# A minibinder for a GntR-type helix-turn-helix protein

The surface this binder covers is part helix and part loop, with several arginines set among small polar and hydrophobic side chains. It belongs to an HTH gntR-type domain-containing protein from Actinomycetes, and a 93-residue minibinder meets it with helices 2 and 4. Nothing here is measured; every structure and outcome is a computed prediction.

Target: MRIVCEMREGWLTGGQVYRQIADRLRERITTRAYAPGTALPSETVLAAEFRVARNTVRRAFRILEDERLIVTVPSMGRVVLAADGGTTDVAYRYQVIARALRERIERQEFGPGDALPSEAELRWLYAASRNTVRLAFAQLEREGLVVSIQGKGRFVRTTPETS

Starting binder: SSPVLEALRREAPKYANDYEGLFDLMESFKNDLLAYAARNPGVTLESARADVKAAYDTVFAIMADAGKYTEEQYADMRETTRDLLGIIDLMLQ

Folding the sequences together gives this model.
Amino acid sequence: MRIVCEMREGWLTGGQVYRQIADRLRERITTRAYAPGTALPSETVLAAEFRVARNTVRRAFRILEDERLIVTVPSMGRVVLAADGGTTDVAYRYQVIARALRERIERQEFGPGDALPSEAELRWLYAASRNTVRLAFAQLEREGLVVSIQGKGRFVRTTPETS
Amino acid sequence: SSPVLEALRREAPKYANDYEGLFDLMESFKNDLLAYAARNPGVTLESARADVKAAYDTVFAIMADAGKYTEEQYADMRETTRDLLGIIDLMLQ
């Protein structure tokens, strides 16, 4: 009884901290506090929020990756996947689509305020999944090139800074 | 030594062959130490830092005695301990 009570006073039992963090992040994903196609906060930011080592956050991310809730993308960090789940191909293909669209915007094939091709058009053009196309748009939005207007689609930002 | 450190010393040998158990034990230790410090004004930044280092020394000795852990695991434990010391500094300054 005393030994069990000491262990239950929550001190040094194993297996809980990074799983608890994973559970909280999973809840934020499922409630859309972290939207599909967006990057999670960095390891450093989450480590500060939860008051844990960065390696503990990394373990929580590993759990979420194994569950296919996020994917690690070079240059973007950990990106939330759509509910239908992505594959490793999702991360690769969306980078190609985003680069292609960025180049077309920079060459002014789409001017400020112009509508970009629809999700359906890009899925057809690039033989890509809905999730892949949404990730490509999300990247362009974070770069400040694109704005999403609910019910209307995606548009080139009206005040682009040119190089 | 603090009761939190004594508890870690009692628990750590149970995870001698379980790296992830040892890793989680260090995180749990940090949380318990901060909770203890909140209830015990005699805990100083210096004593808390010493307790984290002593916890690391305990875990390191167990890992070394088990004789099965990789250089990467040792580095992971050292880096984690540095982060925990930083959290102690922030929370008890």

Mutations are always in the binder. Each mutant is built on and compared with the baseline, the best design so far.

## Helix 2 and its polar contacts

Problem: Val4 has no steady target contact, while Glu27 rests against target Val17 and Val52 and hydrogen-bonds to Thr56 and the Ala53 backbone. Is Val4Ala/Glu27Asp expected to increase affinity?

Solution: No; a decrease is expected, and the binder cannot be placed reliably. Aspartate may be too short for those hydrogen bonds, though Val4Ala could contribute.

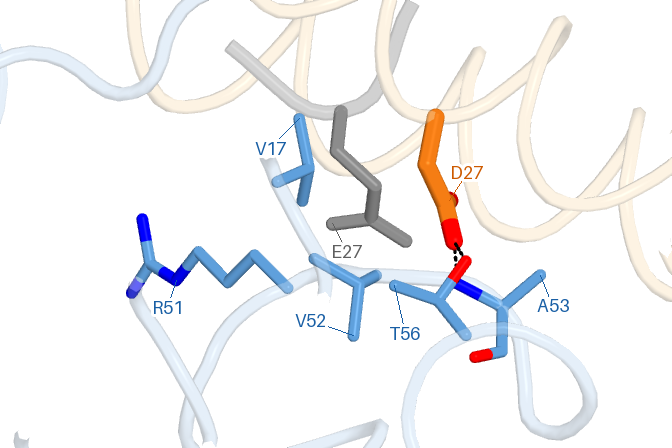
Glu27Asp, with the old side chain gray, the new one orange, and target residues including Val17, Ala53 and Thr56 blue. In every panel, a dashed line is a polar contact in that particular model; the description keeps to bonds found in a majority of the models.

Problem: Tyr19 grazes target Arg59, and Asp24 hydrogen-bonds to the backbone of target Gln16 and Val17. Would Tyr19Ala/Asp24Arg make the binder better?

Solution: Probably not; it looks worse, with no dependable pose. Arginine plausibly suits neither backbone amides nor a positive surface, but the two effects are not separated.

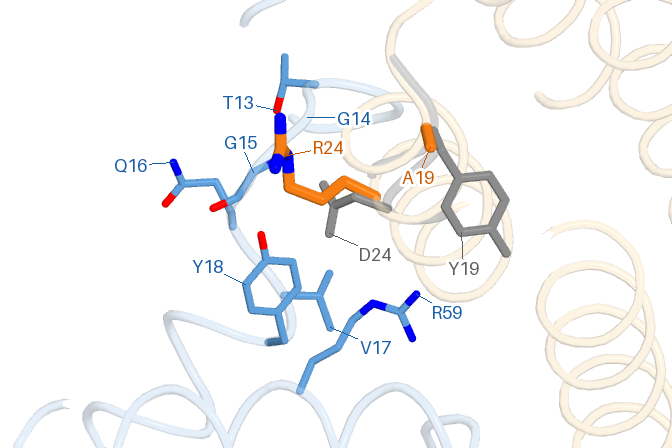
Tyr19Ala/Asp24Arg overlaid on the baseline pose, near target Gln16, Val17 and Arg59.

Problem: Lys30 hydrogen-bonds to the backbone of target Arg51. Is Lys30Phe worth pursuing for binding?

Solution: No, it is predicted to bind worse. Its placement is uncertain, perhaps because phenylalanine cannot donate that hydrogen bond.

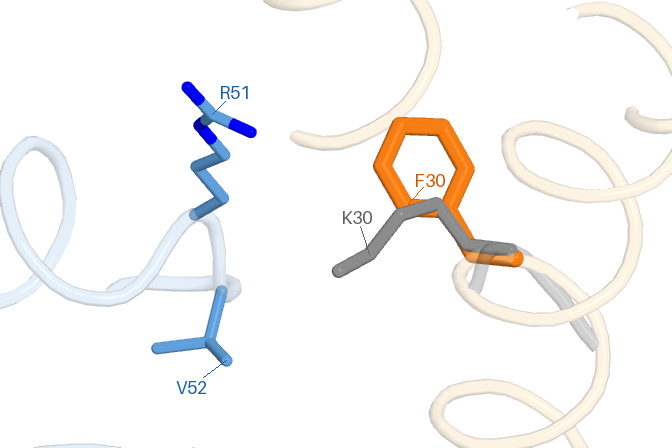
Lys30Phe overlaid on the baseline pose, near target Arg51 and Val52.

Problem: Glu11 has no steady target partner, and Glu20 forms a salt bridge with target Arg59. Should Glu11Asp/Glu20Asp bind worse than the baseline?

Solution: No, the prediction is about the same, so the baseline stays. Asp20 keeps the bridge, suggesting that either acid serves. Binder Glu79 gains a bridge to target Arg58, while binder Asp76 loses one to Arg59.

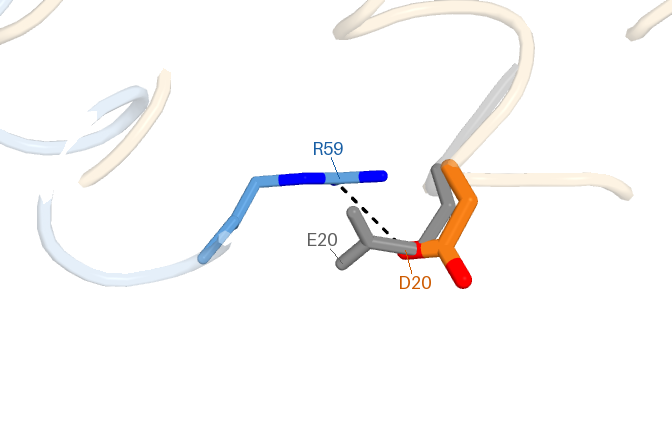
Glu20Asp beside target Arg59.

Problem: Asp24 lies against target Gly15 and bonds to the backbone just beyond it. Is Asp24Thr expected to increase affinity?

Solution: No; a decrease is expected, and no clear pose emerges. Neutral, branched threonine probably cannot replace the carboxylate here.

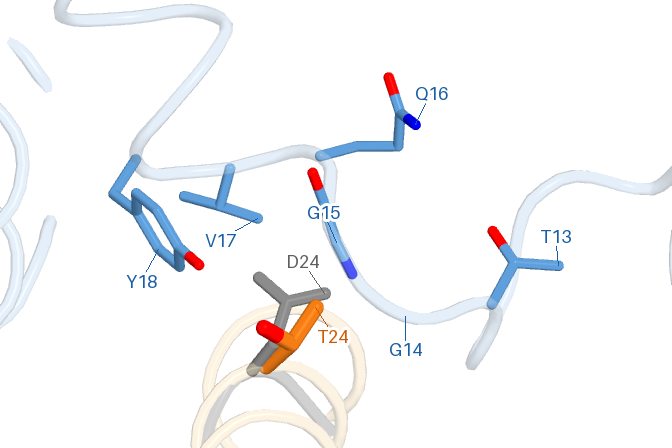
Asp24Thr overlaid on the baseline pose, near target Gly15, Gln16 and Val17.

## Helix 1, off the contact face

Problem: Tyr15 makes no lasting contact with the target. Would Tyr15Glu make the binder better?

Solution: Probably, yes, by a large margin, and it becomes the baseline. Glu15 makes no steady contact either, but the pose shifts. Binder Asp24 and Glu79 gain bridges to target Arg59 and Arg58, respectively, and binder Asn31 hydrogen-bonds to target Trp11. Binder Phe23 loses some packing, and Asp24 releases the target's Gln16 backbone. Added negative charge may help, but no direct contact explains the gain.

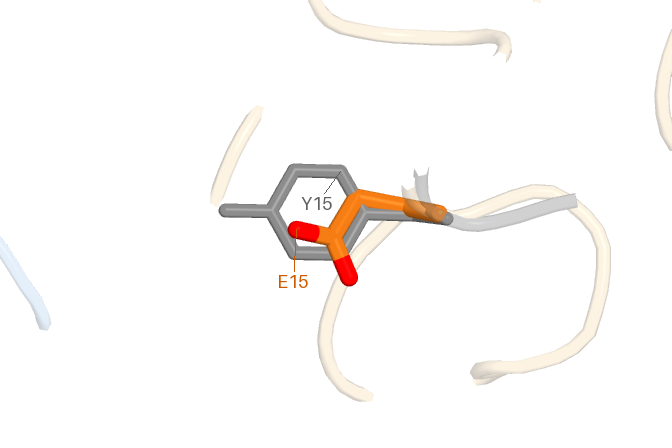
Tyr15Glu, with no target residue close enough to draw.

## The shared face of helices 2 and 4

Problem: Phe23 touches target Asn55, and Lys30 meets target Trp11 and Arg51. Asp83 bridges to target Arg54, and Leu84 grazes target Ala53. Is Phe23Tyr/Lys30Arg/Asp83Gly/Leu84Tyr worth pursuing?

Solution: No, predicted binding is far worse, with no trustworthy pose. Losing the Asp83 bridge is a plausible cause, though any of the four could matter.

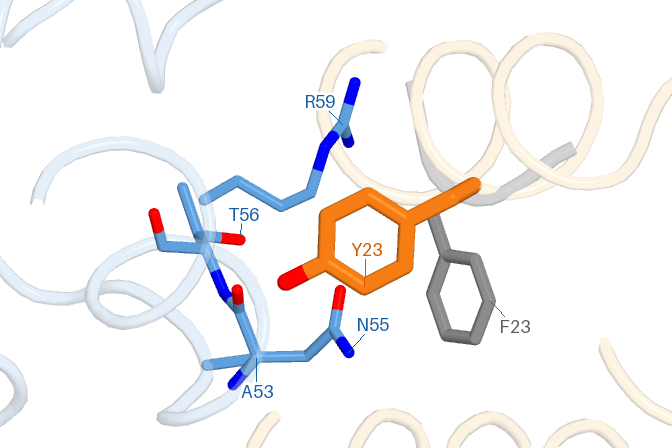
Phe23Tyr overlaid on the baseline pose, near target Asn55, Thr56 and Arg59.

Problem: Leu34 rests on target Met7 and Trp11, and Glu79 bridges to target Arg54 and Arg58. Ile87 lies against target Arg51 and Val52, while Gln93 skims target Arg2. Should Leu34Met/Glu79Gln/Ile87Leu/Gln93Glu bind worse than the baseline?

Solution: Yes, far worse in the prediction, and its position is unresolved. The mutations look conservative, but together they remove a bridging charge and reshape packing side chains, either of which might be costly.

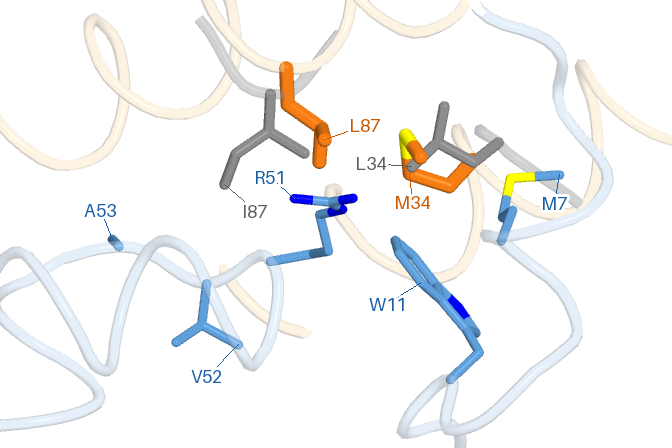
Leu34Met/Ile87Leu overlaid on the baseline pose, near target Met7, Trp11, Arg51 and Val52.

Problem: Glu27 and Lys30 hydrogen-bond to the target backbone, Leu34 covers target Met7 and Trp11, and Glu79 pairs with target arginines. Is Glu27Gln/Lys30Ser/Leu34His/Glu79His expected to increase affinity?

Solution: No; a large decrease is expected, without a reliable pose. Several interactions probably fail together, so no single mutation takes the blame.

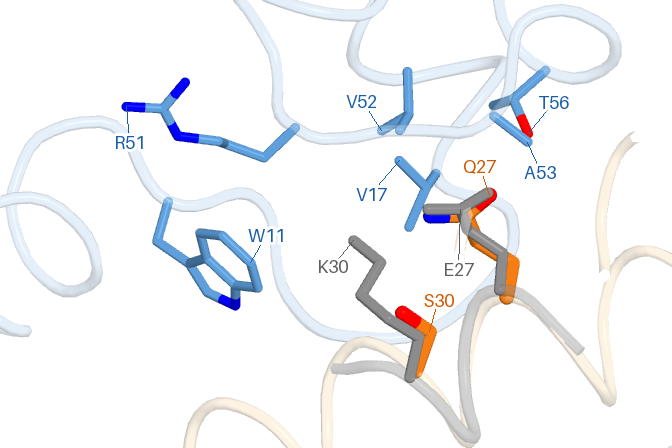
Glu27Gln/Lys30Ser overlaid on the baseline pose, near target Trp11, Arg51, Ala53 and Thr56.

Problem: Leu34 sits against target Met7 and Trp11. Would Leu34Phe make the binder better?

Solution: Probably not; it looks unchanged and is not kept. The pose shifts and the ring only brushes Trp11. Binder Asn31 loses its hydrogen bond there while binder Leu84 settles against target Ala53, perhaps an even trade.

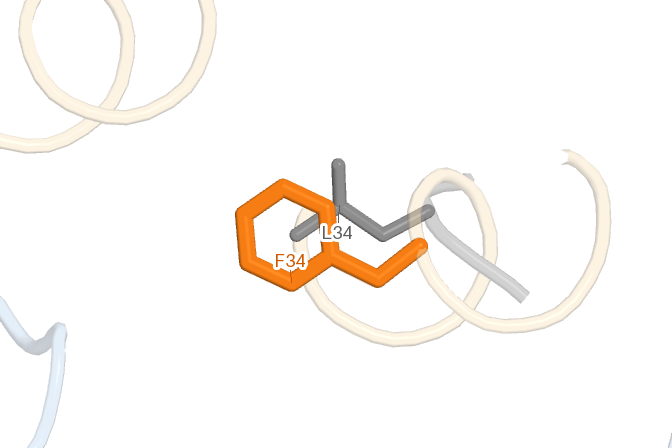
Leu34Phe, with no target residue near enough to show.

Problem: Ser28 lightly touches target Gly14. Is Ser28Asn worth pursuing?

Solution: No, it is predicted to bind far worse. Asn28 does hydrogen-bond to the target's Gly15 backbone, and binder Phe23 and Asp76 gain contacts. However, binder Asp24 loses its bridge to target Arg59, and binder Glu20 and Glu79 lose packing. Those losses may outweigh the gains.

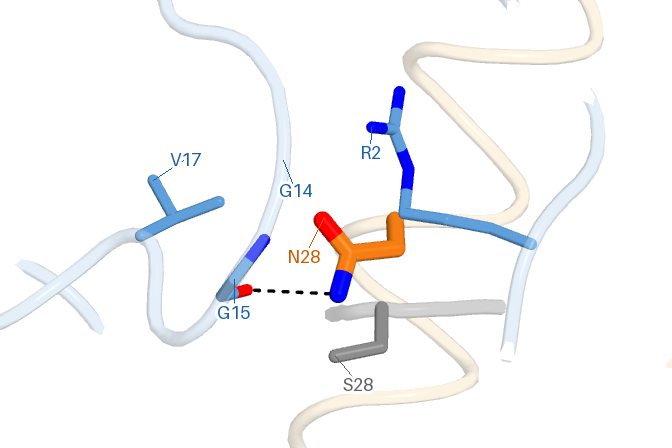
Ser28Asn beside target Gly14 and Gly15.

Problem: Asp83 touches target Ala53 and holds both the backbone and the charged end of target Arg54. Should Asp83Leu bind worse than the baseline?

Solution: Yes, it is expected to be far worse, and no convincing pose is found. Leucine can form neither the hydrogen bond nor the salt bridge, which likely explains the drop.

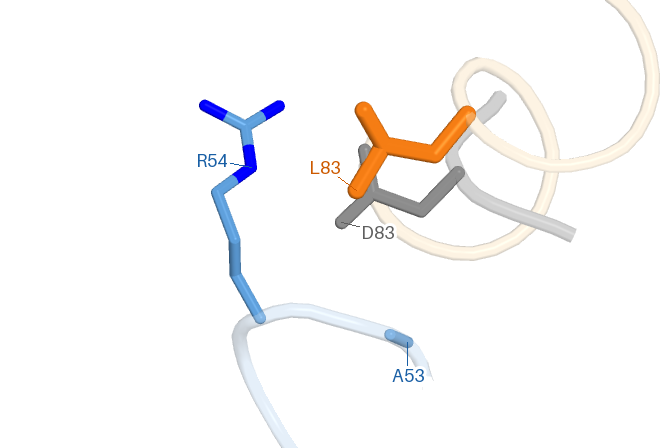
Asp83Leu overlaid on the baseline pose, near target Ala53 and Arg54.

## Around the target's Asn55 and Arg59

Problem: Phe23 contacts target Asn55, and Asp24 bridges to target Arg59. Lys30 meets target Trp11 and Arg51, while Asp76 skims target Asn55 and Arg58. Is Phe23Asp/Asp24Gln/Lys30Ile/Asp76His expected to increase affinity?

Solution: No; a large decrease is expected, with the binder's placement in doubt. This fits the earlier losses at binder positions 24 and 30 without isolating either.

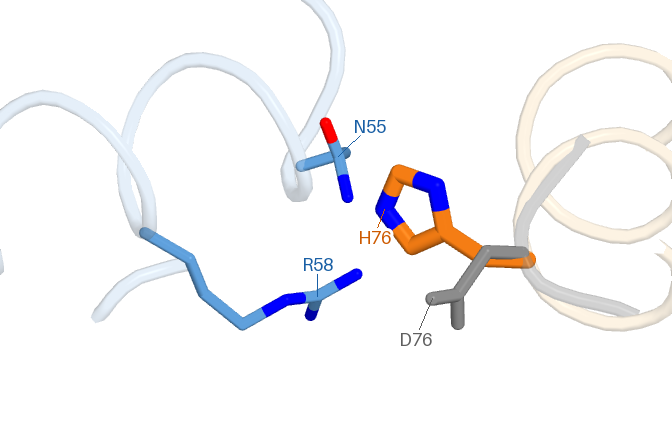
Asp76His overlaid on the baseline pose, near target Asn55 and Arg58.

Problem: Phe23 leans on target Asn55, and Ser28 grazes target Gly14. Would Phe23Leu/Ser28Asn make the binder better?

Solution: Probably, yes, and both mutations join the baseline. Leu23 lies against target Arg59, Asn28 bonds to the target's Gly15 backbone, and binder Asp76 gains a hydrogen bond to target Asn55. Since Ser28Asn alone looks far worse, Phe23Leu makes the difference in this pairing. The smaller leucine may let Asn28 bond while binder Asp24 keeps its bridge.

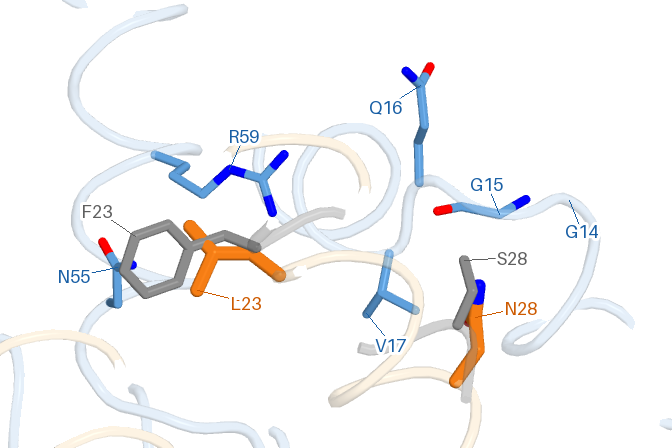
Phe23Leu/Ser28Asn beside target Gly15, Asn55 and Arg59.

## The margins of the interface

Problem: Glu15 has no steady target contact, and Leu84 just reaches target Ala53. Is Glu15Tyr/Leu84His worth pursuing?

Solution: Not for binding; the prediction is about unchanged, and the baseline stays. His84 touches Ala53 just as lightly, and Tyr15 finds no steady partner. Either Glu15 no longer matters here or His84 offsets its loss.

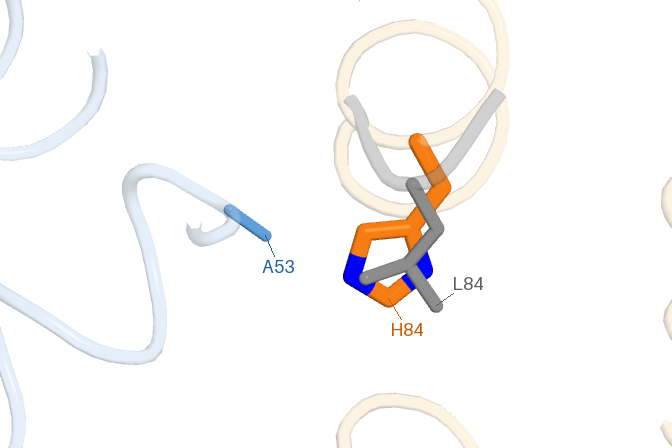
Leu84His beside target Ala53.

Problem: Glu72 and Thr81, on helix 4, have no persistent target contacts. Should Glu72Gln/Thr81Gly bind worse than the baseline?

Solution: No, modelled binding is about the same, so the baseline stands. Neither new residue engages the target, which may be why. Binder Asn31 loses packing with target Trp11, and binder Asp76 its bond to target Asn55, at little apparent cost.

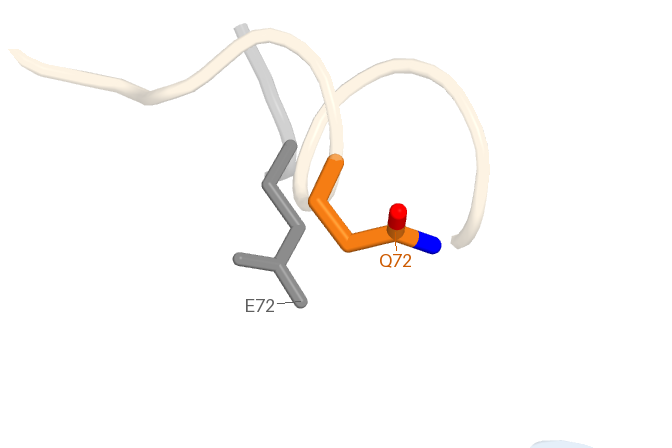
Glu72Gln, with no target residue within drawing range.

Problem: Of binder Glu15, Glu72, Thr81 and Leu84, only Leu84 brushes the target, at Ala53. Is Glu15Tyr/Glu72Gln/Thr81Gly/Leu84His expected to increase affinity?

Solution: Yes, an increase is expected, and all four are kept. The pose shifts and binder Asp76 loses its bond to target Asn55, yet the mutated residues gain no contacts. The contacts do not explain why two neutral pairs help together.

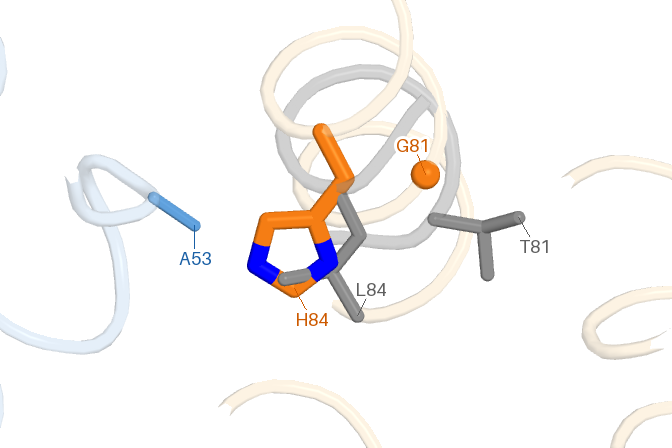
Thr81Gly/Leu84His shown with target Ala53.

## The whole interface

This last mutant is the best overall, with a confidently modelled interface and far better predicted binding than the start. It carries Phe23Leu/Ser28Asn/Glu72Gln/Thr81Gly/Leu84His, with position 15 back to tyrosine.

Final binder: SSPVLEALRREAPKYANDYEGLLDLMENFKNDLLAYAARNPGVTLESARADVKAAYDTVFAIMADAGKYTEQQYADMRETGRDHLGIIDLMLQ

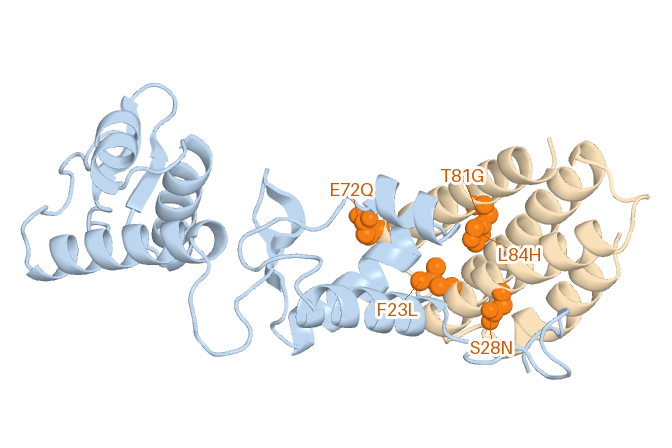
The final complex, with the target pale blue, the binder pale orange, and side chains that differ from the start as orange spheres.

The predictions favor acids facing this target's arginines: binder Glu20 and Asp24 at Arg59, binder Asp76 and Glu79 at Arg58, and binder Glu79 and Asp83 at Arg54. They also favor side chains that hydrogen-bond to the target backbone, as binder Glu27, Lys30 and Asp83 do. Single mutations support Asp24, Lys30 and Asp83 most directly, whereas the case for Glu27 and Glu79 rests on contacts and combined mutations.

Aliphatic side chains complete the modelled face, with binder Leu23 against target Arg59 and binder Ile87 and Met91 against target Arg51. Asparagine at binder position 28 is favored alongside Leu23 but disfavored alongside Phe23, and the marginal mutations help only in combination. The predictions argue against removing the acid at 24 or 83, putting a hydrophobic residue at 30 and, less certainly, shortening or neutralizing Glu27.